User: The target is an MmcQ/YjbR family DNA-binding protein from Listeria: MSEAFAWIRKEISELPGVEYSFKEEWQADRYHVLDQLMVMRGTDNEGCQILTLKCDAEKSEQLRAENPAIVPGYYMNKRVWISVLLEQESNQTLIIALIQHAYTEAKNKLPKYKQAQLETFD

The starting design is an 86-residue minibinder: QKSLKEILEEGKEEHEDDEENGGDDDAVKILFKDFIKEVIKALKKFGFEDSEDIEQLYSIQKGVDDDDDELIFAFFKIVERIIKKQ

Predicted starting complex, target first:
Amino acid sequence: MSEAFAWIRKEISELPGVEYSFKEEWQADRYHVLDQLMVMRGTDNEGCQILTLKCDAEKSEQLRAENPAIVPGYYMNKRVWISVLLEQESNQTLIIALIQHAYTEAKNKLPKYKQAQLETFD
Amino acid sequence: QKSLKEILEEGKEEHEDDEENGGDDDAVKILFKDFIKEVIKALKKFGFEDSEDIEQLYSIQKGVDDDDDELIFAFFKIVERIIKKQ
């Protein structure tokens, strides 16, 4: 993985309850908050470096309309997943905000008792 | 007379176009289940009923109601792999 994108893994892994795994069959980095997938990192079928993140449907539509580097989620439910074309979008503040948003969206899918457990990870 | 590759490429494109029409997650699951059935049927038609690919598709089909976003990803990677073999 290029050093240019190494900060992304660090940013995701600092979130409470996030676990990293690598799926060799698909060459994909995966990040779950407990049992909920929030982010995938890899390449699309054309070899472009992408970051695929869970995203609220209204926010997804807004982001995709405003930023050509944000496209429907690669091989995911395109209503609630986006992909950032990392070679076209390098704004760290934006990417960090999207990572935090994906964490919130995935966390909100957890049962409430698991959500409460995440508050104790500090 | 469509080849296996053409059937899979057309189905993949059709499914990708449906993202804006469903409106909710239940509609997406129904379309996804239908697409899995179409891929399995095509594999059987072209003589691949004993392949590892069809076994993995059966496994995904059984798990689709578990709201596992990774199953959608895994399914499309399998379709991509089958297309490349053609």

Where do they meet?

Model: The target offers an aromatic and hydrophobic patch, including W26, M40, Y74, Y75 and M76, bordered by basic R30, K54, K78, R79 and K109. The binder lays its fourth helix across the patch, with acidic residues toward the border. All structures and binding outcomes here are computed rather than measured.

User: Call the best design so far the reference, and make each edit on it. Does E19→K/G23→S/E80→N at least match the start?

Model: No, it is predicted to fall far short. Binder E19 in helix 1 grazes target K78 and R79, the G23 loop backbone hydrogen-bonds to target R79, and E80 in helix 4 to target Y75. The variant has no reliable pose. Lysine beside basic residues may be repelled, but the edits cannot be separated.

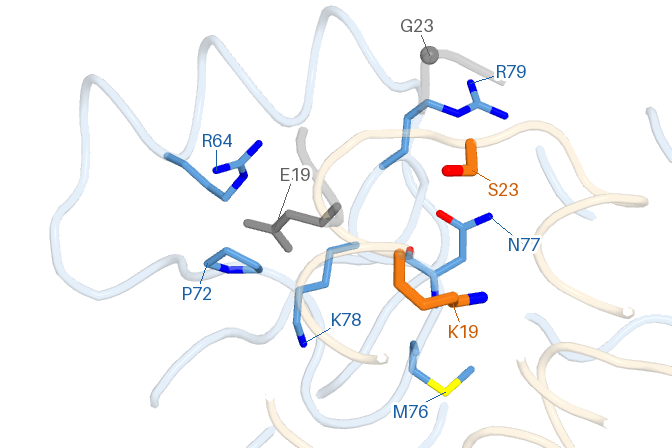
E19→K/G23→S near target K78 and R79, with old side chains gray, new ones orange and target residues blue. Each close-up shows one of several predicted models, with close polar atoms joined by dashes; the text follows the consensus of the predictions, so the two can differ.

User: Could F76→M give a tighter hold?

Model: Yes, the modelled hold is tighter, and this becomes the reference. Both side chains rest on target Y75 from helix 4, while binder E70 gains contact with target W26, and binder I72 with target N77. Flexible methionine may let the helix settle better.

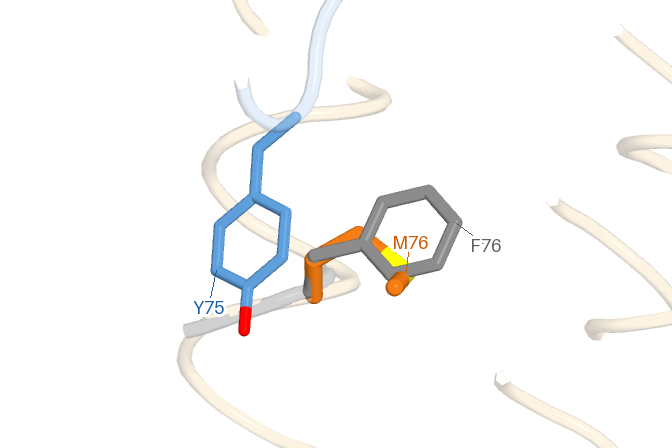
F76→M beside target Y75.

User: Imagine changing only D67→W. How does affinity compare?

Model: Predicted affinity is much lower. The loop aspartate only brushes target K109, but tryptophan finds no lasting partner. The pose shifts, and binder K12 loses target Y75. A bulky neutral ring probably suits this charged edge poorly.

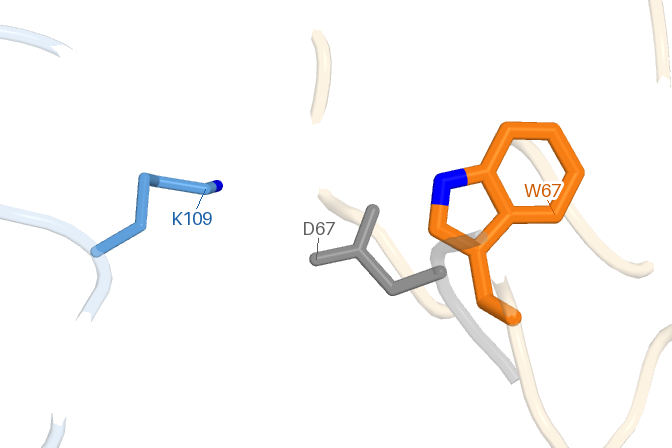
D67→W near target K109.

User: How does K12→M/E19→N/K84→D stack up?

Model: It comes out ahead in the prediction and is carried forward. In helix 1, M12 keeps lysine's packing against target Y75 without its hydrogen bond. N19 turns a glancing contact into a hydrogen bond to the target's M76 backbone and packing against its K78. Binder position 84 makes no stable contact either way. The new bond may help, though no edit is isolated.

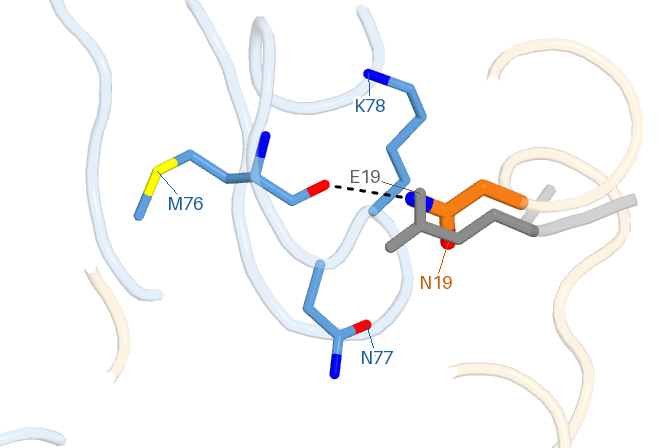
E19→N beside target M76, N77 and K78.

User: Is I72→H/M76→Y/K77→W at least as good as the reference?

Model: No, it is expected to fall short. These helix 4 positions keep their partners, with H72 adding target M76 and W77 adding target E25. However, binder M12 loses its packing and E80 its hydrogen bond with target Y75. Three new rings may crowd that area.

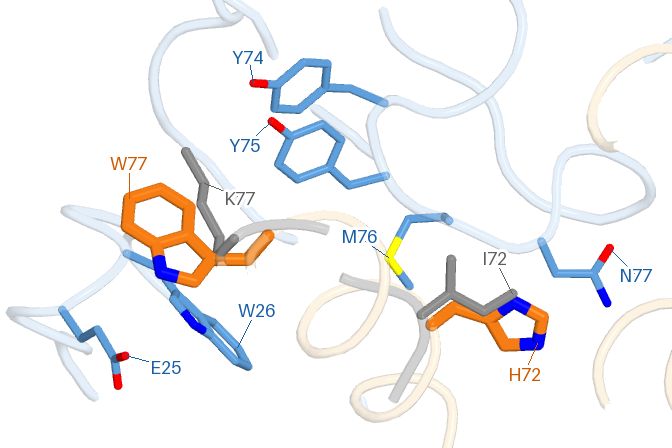
K77→W/I72→H near target E25, W26, Y75, M76 and N77.

User: Might D67→E/A74→F/K77→F tighten the grip?

Model: No, the computed grip is far looser. Binder D67's salt bridge with target K109 fades to a graze with glutamate. F74 meets target W26 as alanine does, and F77 adds target E25 to lysine's contacts, but binder M12, N19 and E20 each lose an interaction. The added bulk may dislodge helix 1.

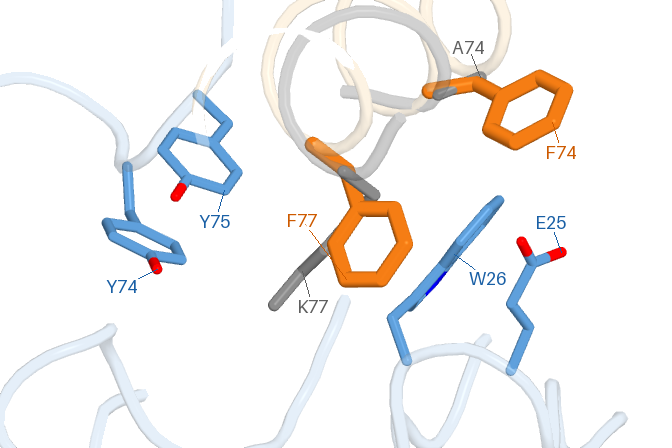
K77→F/A74→F near target E25, W26 and Y75.

User: Suppose the edits are D25→M/D69→T/F73→D. What happens to affinity?

Model: It drops sharply in the prediction. In the reference, binder D25 in helix 2 pairs with target R79, and loop residue D69 with target K54 and K109. Binder F73 nestles among target W26, M40, Y74, Y75 and M76. No dependable pose remains, plausibly because salt bridges vanish while a charge enters the hydrophobic center.

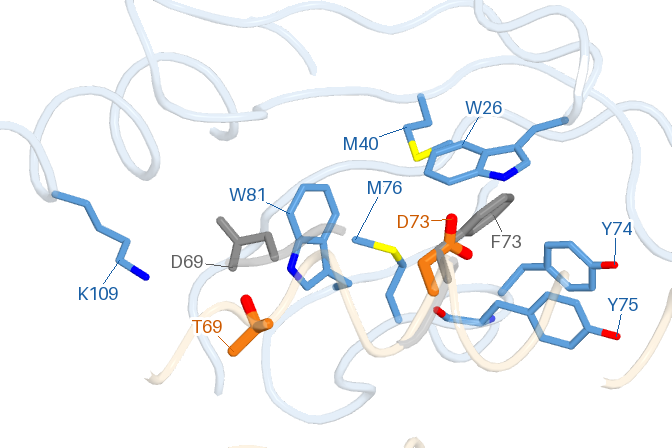
F73→D/D69→T laid onto the reference pose, near target W26, M40, Y75, W81 and K109.

User: Where does K77→L stand?

Model: Behind the reference, as modelled. Leucine touches target W26 and Y75 just as lysine does, though binder D67 loses its salt bridge with target K109. Lysine's reach or charge may matter, but the local contacts don't explain the decline.

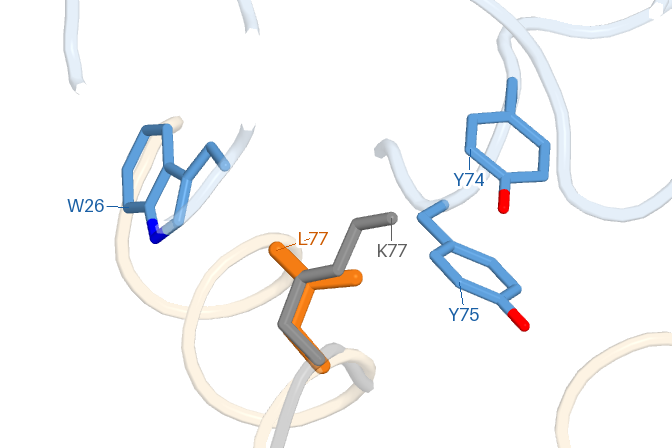
K77→L beside target W26, Y74 and Y75.

User: Does D24→S keep up with the reference?

Model: Yes, it roughly matches it in predicted binding, and the reference stays. Either loop residue only skims target R79, so this charge seems dispensable. Binder E16 gains contact with target Y75, to no clear benefit.

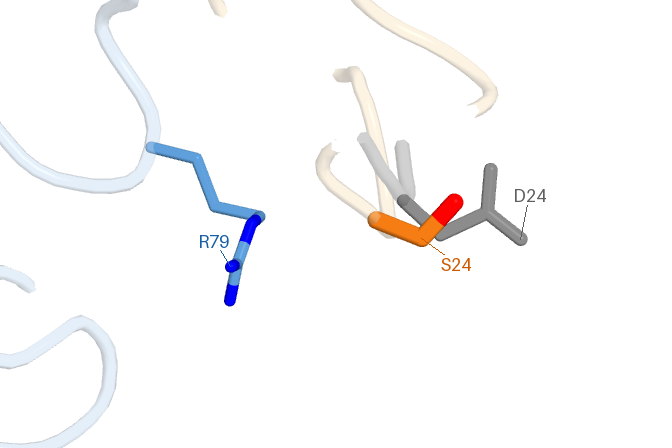
D24→S near target R79.

User: Could E70→Y/A74→W/M76→F strengthen the hold?

Model: No, the expected hold is far weaker. Binder E70 in helix 4 normally forms a salt bridge with target R30 and lies against target W26 and L37. The edits remove that charge, enlarge the residue facing target W26 and undo the earlier methionine edit. The model finds no convincing pose, and any of them could contribute.

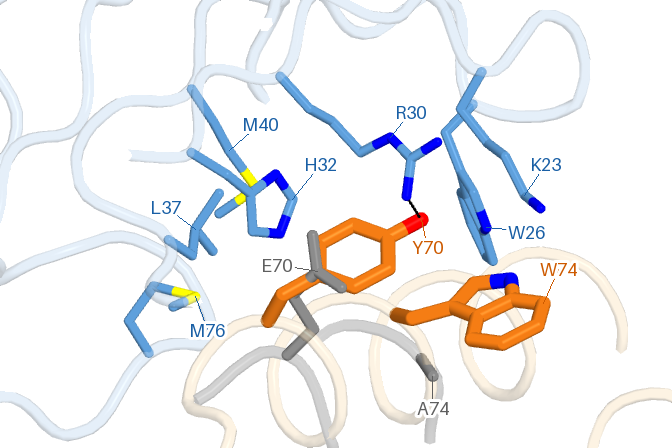
E70→Y/A74→W near target W26, R30, H32 and L37.

User: Picture E70→R alone. How does its affinity compare?

Model: It is predicted to be far lower, again without a trustworthy pose. Arginine puts a positive charge where glutamate pairs with target R30. This single edit suggests the position needs its acid.

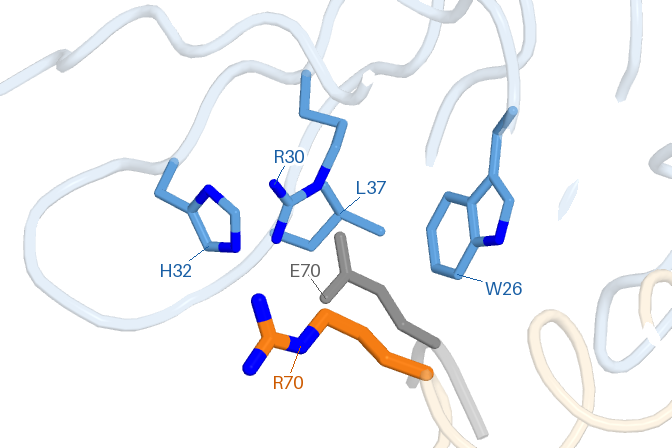
E70→R laid onto the reference pose, near target W26, R30, H32 and L37.

User: How does E16→Q/N19→I/I72→F measure up?

Model: Roughly level in the prediction, so it is not kept. Binder Q16 gives up the salt bridge with target K78, I19 loses asparagine's contacts, and F72 trades target N77 for Y75. Binder E20 gains a salt bridge and a backbone hydrogen bond with target K78, perhaps compensating.

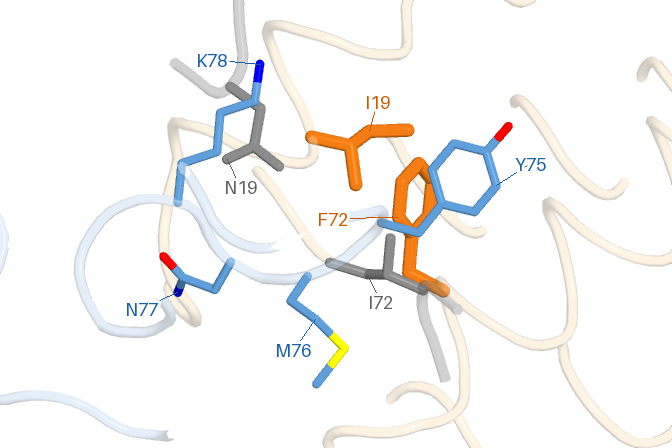
I72→F/N19→I near target Y75, M76, N77 and K78.

User: Does K77→A meet the reference's standard?

Model: No, it misses by a wide margin in the model. Alanine still touches target W26 but no longer reaches Y75, and binder M12 and E20 lose contacts too. With leucine's smaller decline, this suggests that spanning both rings helps, and that lysine does it better.

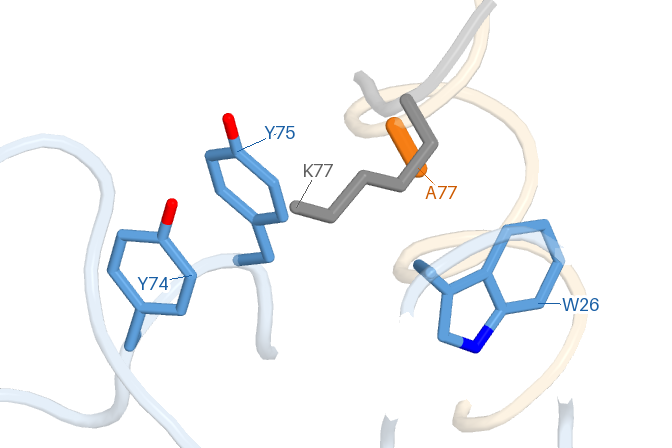
K77→A beside target W26, Y74 and Y75.

User: Would E16→M/F73→W/E80→N hold on more firmly?

Model: No, the predicted hold is much looser, and the pose is uncertain. The edits remove binder E16's salt bridge with target K78 and replace E80, which hydrogen-bonds to target Y74 and Y75. Tryptophan may also overfill phenylalanine's pocket, though that is not tested alone.

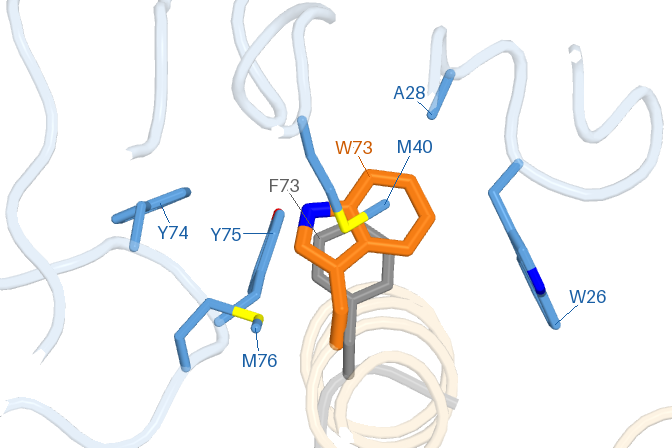
F73→W among target W26, M40, Y74, Y75 and M76.

User: Take a version differing only by E20→L. What of its affinity?

Model: Computed affinity is higher, making this the reference. Glutamate in helix 1 lies against target P72 and K78, whereas leucine keeps only P72. A nonpolar side chain probably suits the proline ring better.

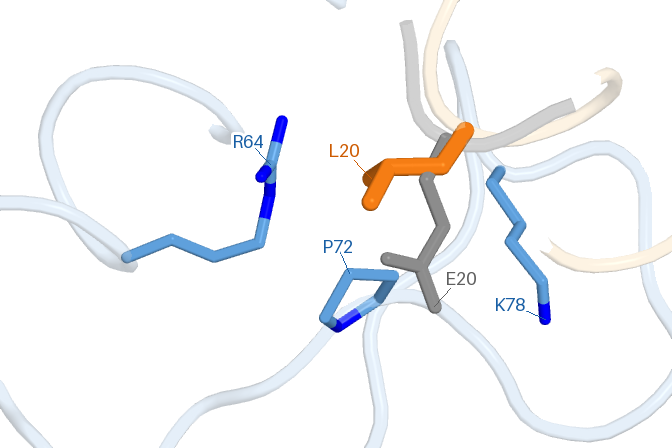
E20→L near target R64, P72 and K78.

User: How does G22→A/D24→S/Q56→K compare?

Model: It is modelled as about even, so the reference stands. Binder loop residues A22 and S24 only graze target R79, and K56 in helix 3 grazes target E25. Binder L20 gains contact with target K78 and E80 a hydrogen bond to target Y74, while E70 loses one to target H32. These changes may cancel out.

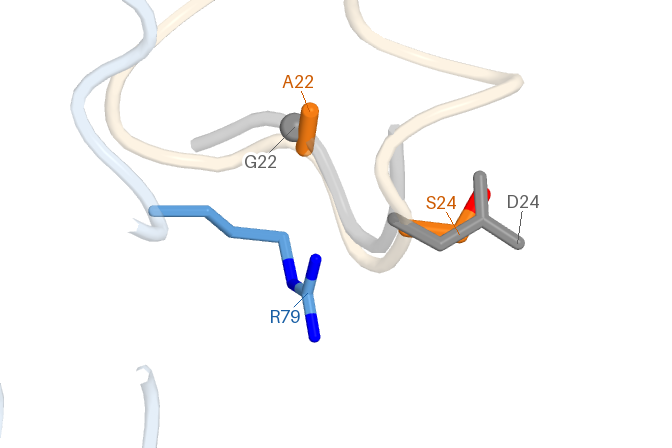
D24→S/G22→A near target R79.

User: Which design is best overall?

Model: The one carrying K12→M/E19→N/E20→L/F76→M/K84→D, predicted to bind far better than the start, with a confidently modelled interface: QKSLKEILEEGMEEHEDDNLNGGDDDAVKILFKDFIKEVIKALKKFGFEDSEDIEQLYSIQKGVDDDDDELIFAFMKIVERIIDKQ

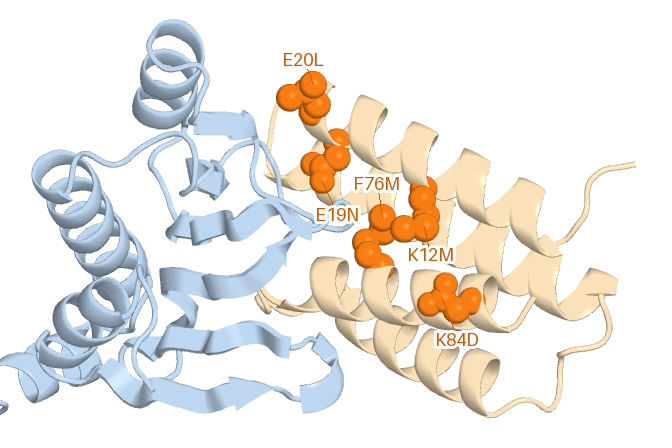
The final complex, with the target pale blue, the binder pale orange and side chains that differ from the start as orange spheres.

User: What does this target want from a binder?

Model: The predictions favor a helix 4 with F73 in the hydrophobic pocket, its backbone hydrogen-bonded to target Y75. Around that tyrosine they favor flexible M76, long K77 reaching across to target W26, and E80 as a hydrogen-bond partner. At the basic border they favor acids: binder E70 for target R30, D67 for K109, D69 for K54 and D25 for R79. In helix 1, nonpolar L20 suits target P72, while M12 and N19 are supported only as part of a group.

Avoid reversing the charge at binder position 70, putting tryptophan at 67, or trading K77 for leucine or alanine. Replacing F73 or adding several rings to helix 4 also looks unfavorable, though that evidence comes from combined edits.